A phenylalanine near the target's N-terminus, in a stretch of exposed backbone and alternating polar and greasy patches, was the landmark of this binding site. The target was a bacterial nucleotidyltransferase domain-containing protein, and its partner was a 63-residue minibinder. Nothing here was measured; every structure and outcome is a computed prediction.

Target sequence: MHEKSFNSVQIFYPEFSKKHILNILSKNIHRLNEVLPLAKVILFGSYAKGRYSIESDVDLLIVYKGDRKSDVYSTVKKILRIPRLEPHIYTEGEYEEMKDTIGKMLSDGCEVIW

Starting binder: QDNRLVKVRLYRPREEIELLKRNGVNIDKGAKIYYDPEDKSLYFEATEKDAEKIFRILEEHQQ

Predicted starting complex, target first:
């Protein structure tokens, strides 16, 4: 339970800190690479900037090698097990096509994972 | 993390806001404030530091 209360006031904390999210990533990213060969993984958005709230998603850019796969979203969520994960998943080819748009997504702050 | 935001719920906002004002804390200016008429509570976001100060003031004066 991520809250603190007294009879007239209650505080709700984000369930996981940035540090905890990075720890989960470090534990599971190599398993992901074994199933889905990774070219690039970047944390971005409010968690990367350290300005997250209880409603913030964990925004993660994932670029993988090879041809597009149909079950990659569920595979990523299942293997990484990050709460509120919002994966942004591209093949290398798709990443090159979307490079300008993705660059804007990352411009406010990001942290390289892979 | 120093800059993360927490959500605060005040169960008795009319009296709690006055108590906070008397203790130098003003939450009714410029903050994101939401009143829920179903549970009659006031909700707002604050930094962790400010929320802990609010909690401490209310705890000390409502025993």
């Amino acid at each position: 339970m991520h809250e603190k209360s007294f009879n007239s006031v209650q505080i709700f904390y984000p369930e996981f800190s940035k540090k905890h999210i990075l720890n989960i990533l470090s534990k599971n990213i190599h398993r992901l690479n074994e199933v889905l060969p990774l070219a690039k993984v970047i944390l971005f958005g409010s968690y990367a900037k350290g300005r997250y709230s209880i409603e913030s998603d964990v925004d993660l850019l994932i670029v993988y090698k090879g041809d597009r796969k149909s079950d990659v979203y569920s595979t990523v969520k299942k293997i990484l097990r990050i709460p509120r994960l919002e994966p942004h998943i591209y093949t290398e080819g798709e990443y090159e096509e979307m490079k300008d748009t993705i660059g804007k997504m990352l411009s406010d702050g990001c942290e390289v994972i892979w | 993390q120093d800059n993360r935001l927490v959500k605060v719920r005040l169960y008795r906002p009319r009296e709690e806001i006055e108590l906070l004002k008397r203790n130098g804390v003003n939450i009714d200016k410029g903050a994101k404030i939401y009143y829920d008429p179903e549970d009659k509570s006031l909700y707002f976001e604050a930094t962790e530091k400010d929320a802990e100060k609010i909690f401490r003031i209310l705890e000390e004066h409502q025993q």

In the starting model, the binder's first strand and the adjoining loop made backbone hydrogen bonds to target Ser8, Gln10, Phe12 and Tyr52, while its second helix covered target Phe6, Val9 and Ile11. Each candidate carried one or more swaps and was compared with the template, meaning the best design so far.

The first candidate was R4V+L10T. Binder Arg4, in a loop, rested against target Pro14 and Tyr52, and binder Leu10, in the first strand, against target Val9. In predicted binding, the pair was a large step backward, and no reliable docked arrangement emerged. Both replacements were shorter and branched near the backbone, so lost packing was a plausible cause, though their effects could not be separated.

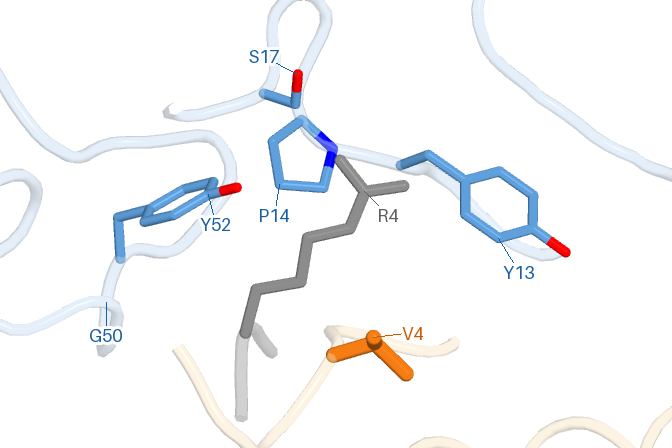
R4V overlaid on the template's pose near target Pro14 and Tyr52, with the old side chain gray, the new one orange and target residues blue. The close-ups each come from a single predicted structure, whose polar contacts are dashed; some don't hold up in repeat predictions, and the text doesn't count them.

V6Y+Y11L changed binder Val6, which lay against target Ile11 and Tyr13, and binder Tyr11, which touched target Ser8 and Val9 and hydrogen-bonded to the Ser8 backbone and Gln10. With both applied, computed binding went down sharply. The binder could not be placed with confidence. Tyrosine may have been too bulky for the valine's place on the strand, but neither swap was tested alone.

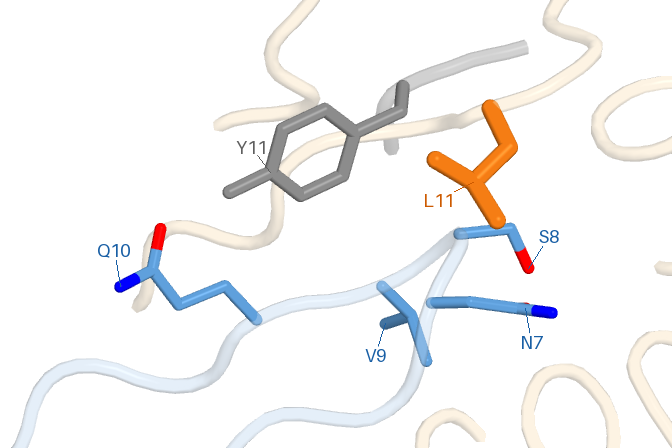
Y11L overlaid on the template's pose beside target Ser8, Val9 and Gln10.

K7R altered a strand lysine that paired with the backbone of target Phe12, packed against Phe12 and Ile54, and formed a salt bridge with Glu55. Its predicted effect on binding was favorable, and it became the template. Binder Arg7 kept all but the Ile54 contact, while binder Lys32 reached target Glu55 and binder Arg4 met target Tyr13. Arginine's broad charged group may have suited the target carboxylate better.

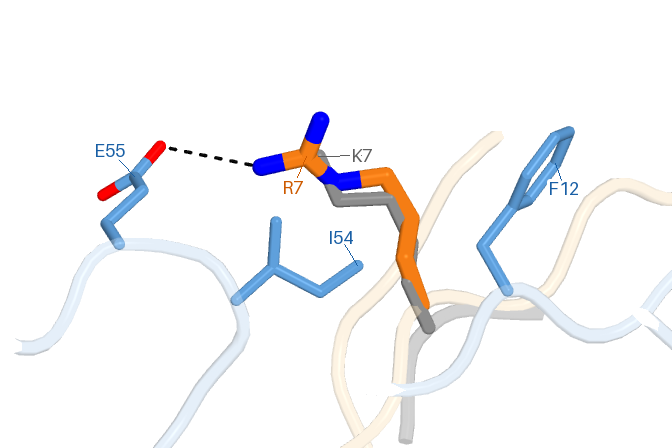
K7R with target Phe12, Ile54 and Glu55.

E16D shortened binder Glu16, a first-helix residue that touched and hydrogen-bonded to target Ser8. Modelled binding was essentially unaffected, and the swap was not kept. Aspartate retained the hydrogen bond without the packing, and binder Gln62 picked up target Asn7. Either acid apparently could reach the serine.

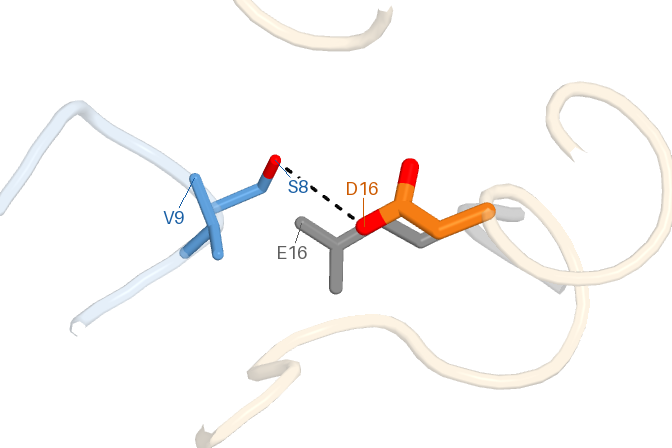
E16D with target Ser8 and Val9.

N3K+Q62H changed both ends of the binder, where Asn3 made a backbone hydrogen bond to target Gly50 and Gln62 leaned on target Phe6. Engagement with the target was predicted to be severely impaired. No trustworthy pose remained, and the earlier contacts did not explain so large a loss.

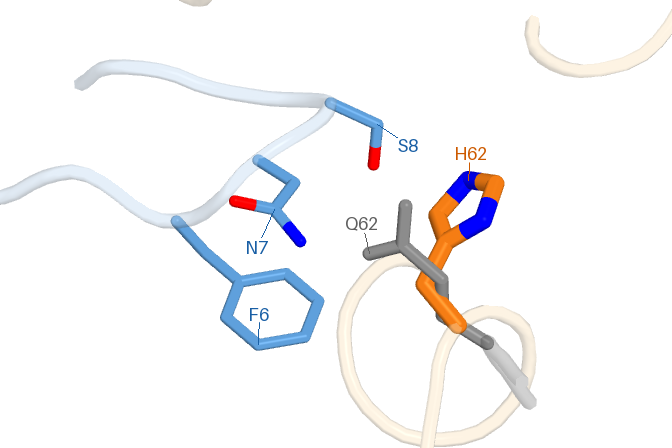
Q62H overlaid on the template's pose near target Phe6, Asn7 and Ser8.

Y11A+Q62L removed the binder's Tyr11 ring from target Ser8, Val9 and Gln10, and replaced its Gln62 beside target Phe6. The prediction was that binding would improve, and both swaps were carried forward. Binder Ala11 still packed against target Ser8 and held its backbone, Leu62 settled against target Asn7, and binder Arg9 and Arg12 gained hydrogen bonds to target Gln10 and Asn7, respectively. Some contacts lapsed, including binder Lys32's salt bridge. Removing the ring may have made room for the neighbouring arginines, but the gain belonged to the pair.

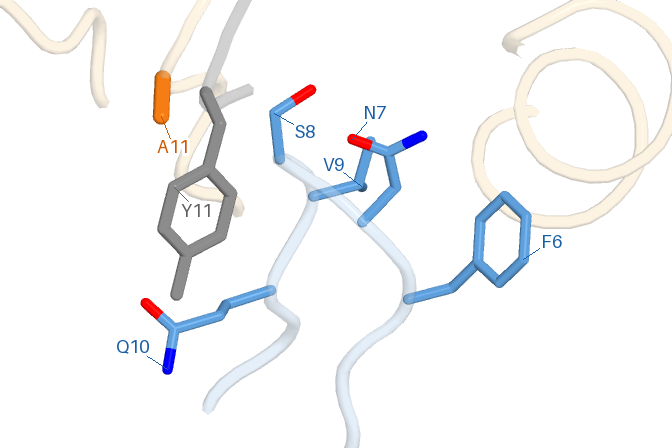
Y11A with target Asn7, Ser8, Val9 and Gln10.

N3D+R4L replaced two binder loop residues bonded to the backbone of target Gly50, with Arg4 also covering target Pro14 and Tyr52. For computed binding this was a major setback, leaving no dependable pose. Both candidates lacking Arg4 had now fared badly, which suggested that its long, charged side chain mattered, although each carried a second swap.

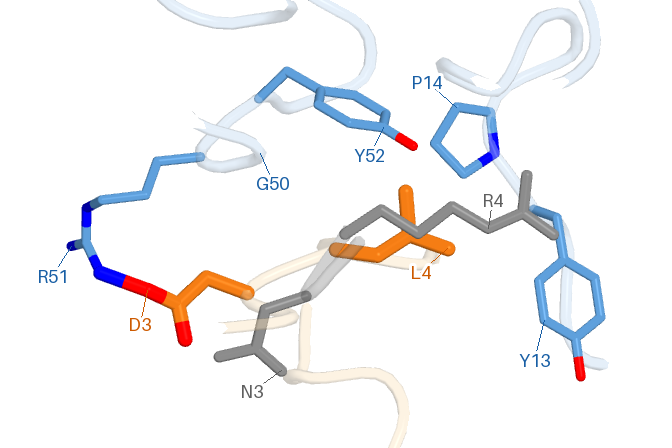
N3D+R4L with target Pro14, Gly50 and Tyr52.

E16P put proline in the binder's first helix, in place of the glutamate bonded to target Ser8. Predicted binding fell steeply, and the binder's placement became uncertain. Proline lacks the carboxylate that glutamate and aspartate share, and it may also have distorted the helix.

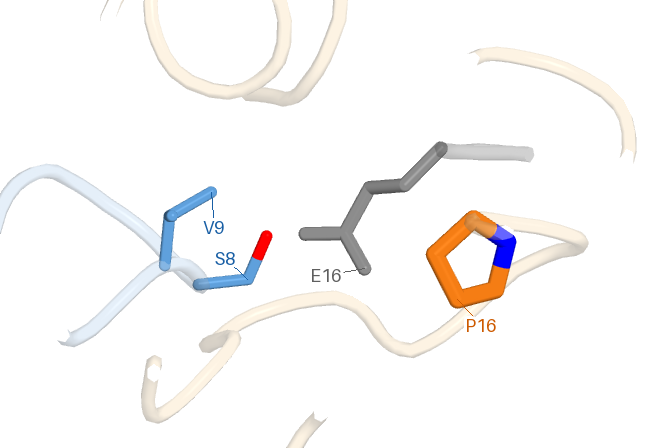
E16P overlaid on the template's pose beside target Ser8 and Val9.

E45H changed a residue in the binder's third strand that only grazed target Ser53. Its computed effect on binding was strongly unfavorable, with no convincing complex. So faint a contact did not account for the result.

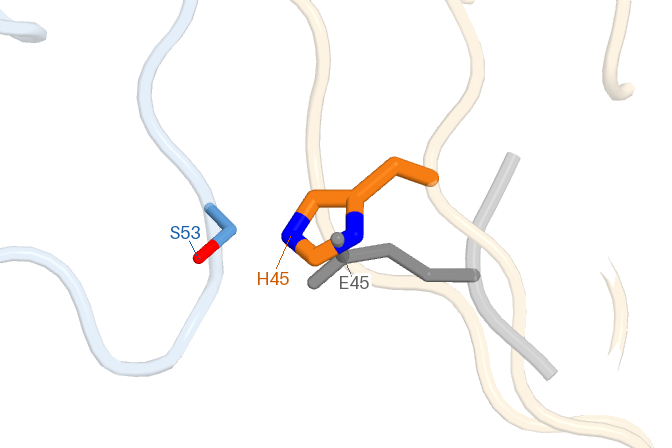
E45H overlaid on the template's pose near target Ser53.

E48F placed an aromatic ring in the second helix, where binder Glu48 lay against target Tyr13. Modelled binding suffered greatly, and no clear pose was found. Neighbouring rings do not automatically stack well, and this position may have needed a flexible, polar side chain.

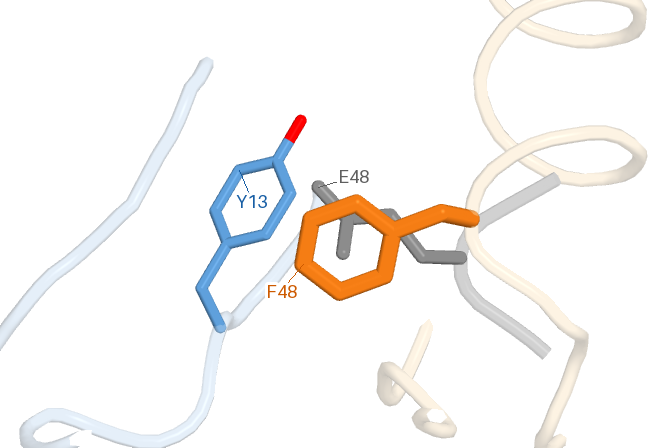
E48F with target Tyr13.

E48F+A51L combined that swap beside target Tyr13 with enlargement of binder Ala51, which touched target Ile11. Engagement was again expected to be badly impaired, with the pose unresolved. Leucine did not rescue E48F, but its own effect could not be read from this pair.

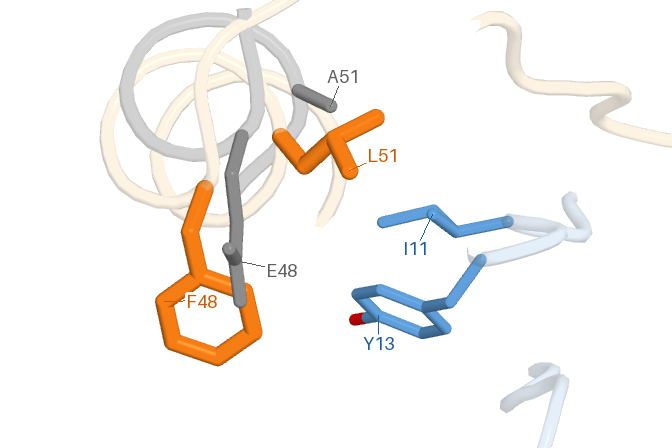
E48F+A51L overlaid on the template's pose near target Ile11 and Tyr13.

E59D trimmed binder Glu59, which rested on target Phe6 from the second helix. The model indicated that binding would be compromised, so the template stood. Aspartate still touched the ring, but binder Arg12 and Leu62 both lost target Asn7. The shorter side chain may have shifted how this end of the helix sat.

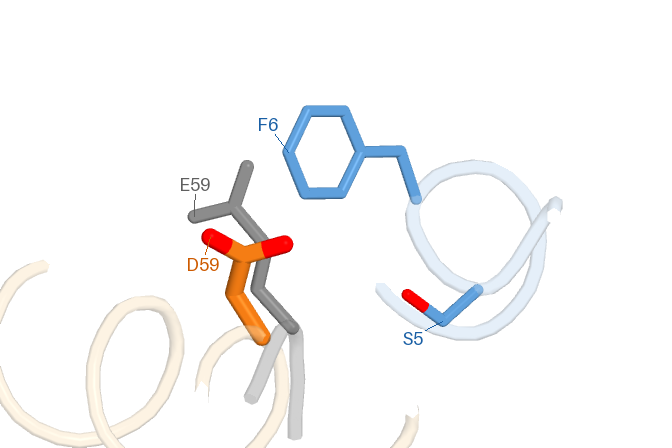
E59D with target Ser5 and Phe6.

E16Q+E48P neutralized the binder acid bonded to target Ser8 and put proline at the helical position against target Tyr13. In predicted binding, the candidate fell far behind the template and had no credible pose. Disruption of the helix by proline was a reasonable suspect, though the lost charges could also have contributed.

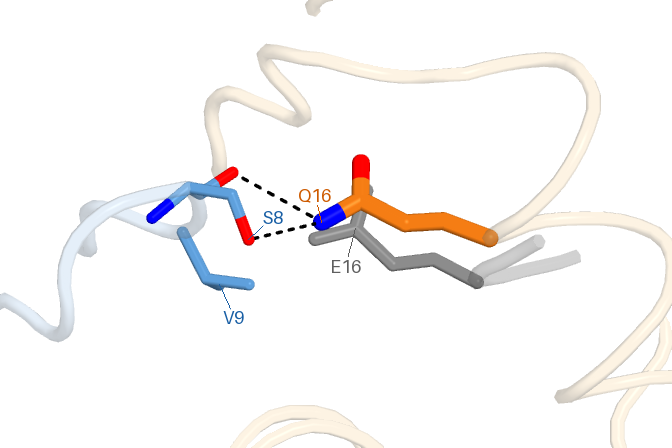
E16Q with target Ser8 and Val9.

E59W offered target Phe6 a tryptophan in place of the binder glutamate that touched it. With this swap, computed binding dropped a long way, and the docking became unreliable. Since aspartate had also lost ground, glutamate's combination of reach and slenderness seemed to suit the spot.

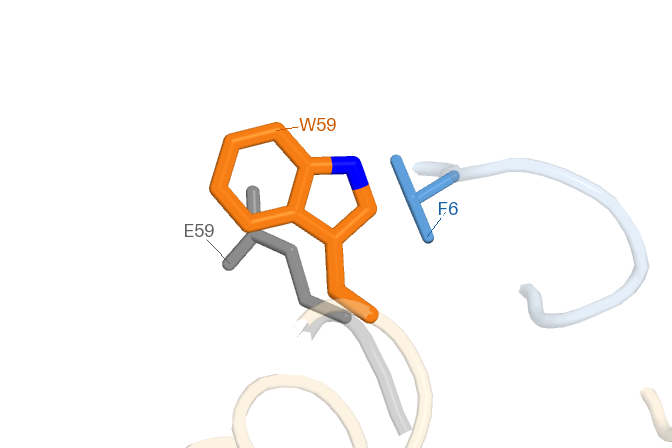
E59W overlaid on the template's pose beside target Phe6.

R14E+A51G reversed the charge of binder Arg14, a first-helix residue with no lasting target contact, and removed binder Ala51's methyl group from against target Ile11. The predicted effect on binding was favorable, and the pair entered the template. Glu14 likewise made no steady contact, and Gly51 only brushed target Ile11, so the contacts did not explain the gain. A change in overall charge or in the seating of the helix was possible.

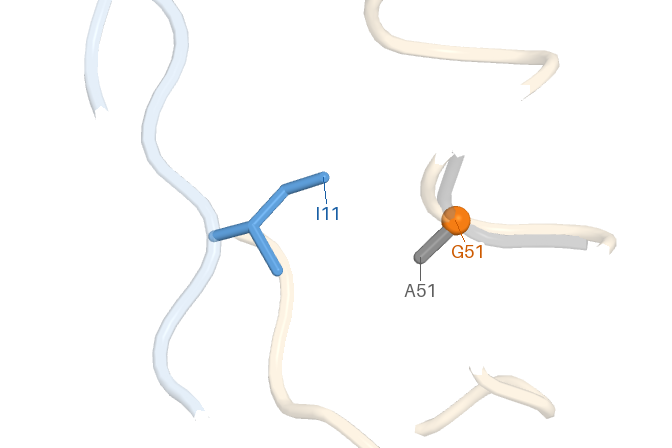
A51G with target Ile11.

L58K introduced a charge in the second helix, where binder Leu58 met target Val9. Modelled binding suffered heavily, and the binder had no well-defined placement. Burying a lysine against a nonpolar valine probably cost hydration without offering a salt bridge in return.

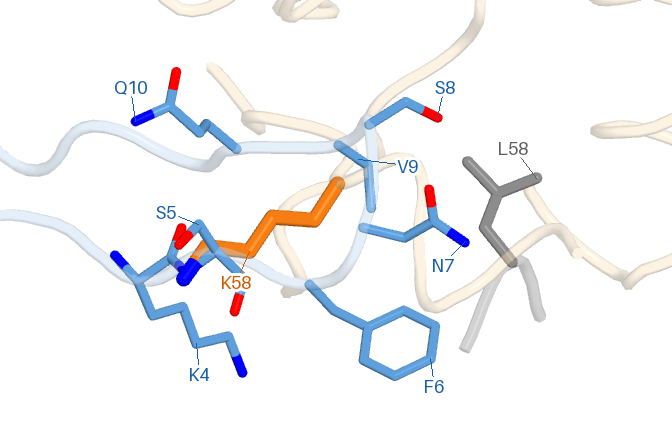
L58K overlaid on the template's pose near target Phe6, Ser8 and Val9.

R9Y replaced the binder strand arginine that held target Gln10 through backbone pairing, side-chain hydrogen bonding and packing. Engagement was predicted to be greatly weakened, with no secure pose. A rigid tyrosine presumably could not reproduce arginine's flexible reach and hydrogen-bond donors.

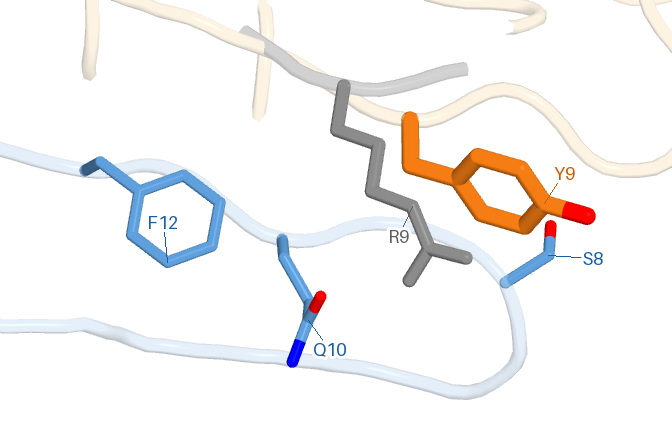
R9Y with target Ser8, Gln10 and Phe12.

E52L+F55M altered the middle of the second helix. Binder Glu52 formed a salt bridge with target Lys4 and a hydrogen bond with Tyr13, while binder Phe55 spread over target Lys4, Ser5, Phe6, Val9 and Ile11. Binding was expected to be compromised, and the pair was set aside. Met55 kept those neighbours and added target Gln10, but Leu52 traded its polar bonds for contact with target Ile11, and binder Arg12, Leu62 and Gln63 all let go of target Asn7. The added packing apparently did not repay these losses.

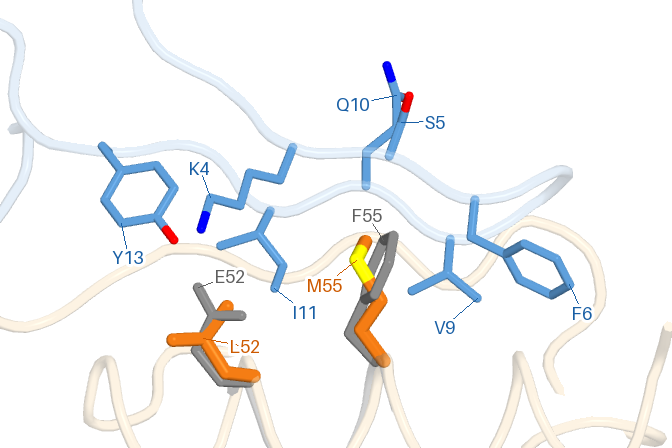
E52L+F55M with target Lys4, Phe6, Val9, Ile11 and Tyr13.

L5F enlarged binder Leu5, a first-strand residue that paired with the backbone of target Tyr52 and touched Ser53. In predicted binding it was an improvement over the template, and it was kept. Phe5 preserved both contacts and also reached target Arg51, probably because its flat ring covered more of that loop.

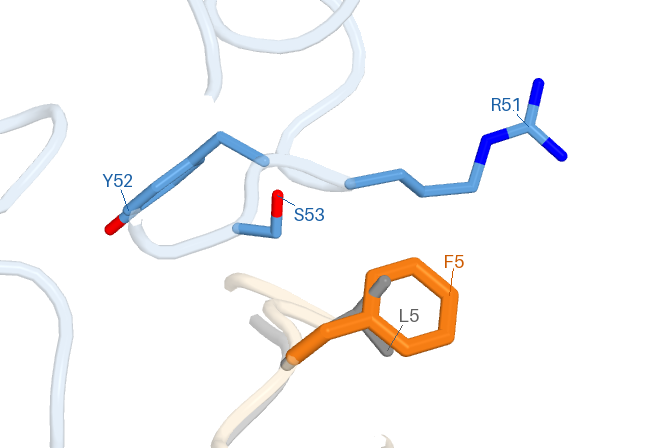
L5F with target Arg51, Tyr52 and Ser53.

The best design overall carried L5F+K7R+Y11A+R14E+A51G+Q62L. It was predicted to bind far better than the starting binder, with a confidently modelled interface.

Final binder: QDNRFVRVRLARPEEEIELLKRNGVNIDKGAKIYYDPEDKSLYFEATEKDGEKIFRILEEHLQ

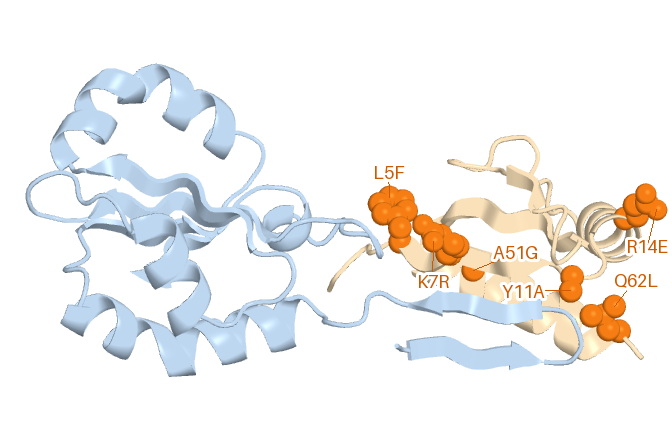
The final complex, with the target pale blue, the binder pale orange and side chains that differ from the start as orange spheres.

The predictions favored a binder whose positions 3 to 11 followed the target backbone, bonding to Gly50, Tyr52, Phe12, Gln10 and Ser8. Along that stretch they preferred an aromatic ring at binder position 5 against target Arg51, and arginines at 7 and 9 for target Glu55 and Gln10. Binder Arg4, Val6 and Leu10 supplied packing, although they were only ever changed in pairs. An acid at binder position 16, either glutamate or aspartate, served target Ser8.

On the binder's second helix, the favored arrangement had hydrophobic Phe55 and Leu58 over the patch around target Val9, bordered by glutamates at 48, 52 and 59 facing target Tyr13, Lys4 and Phe6. Binder Ala11 with Leu62, and Glu14 with Gly51, were favored as pairs. The predictions argued against proline in the helices, a charge at position 58, aromatic replacements at 9, 45, 48 or 59, and swaps that loosened the binder's hold on target Asn7.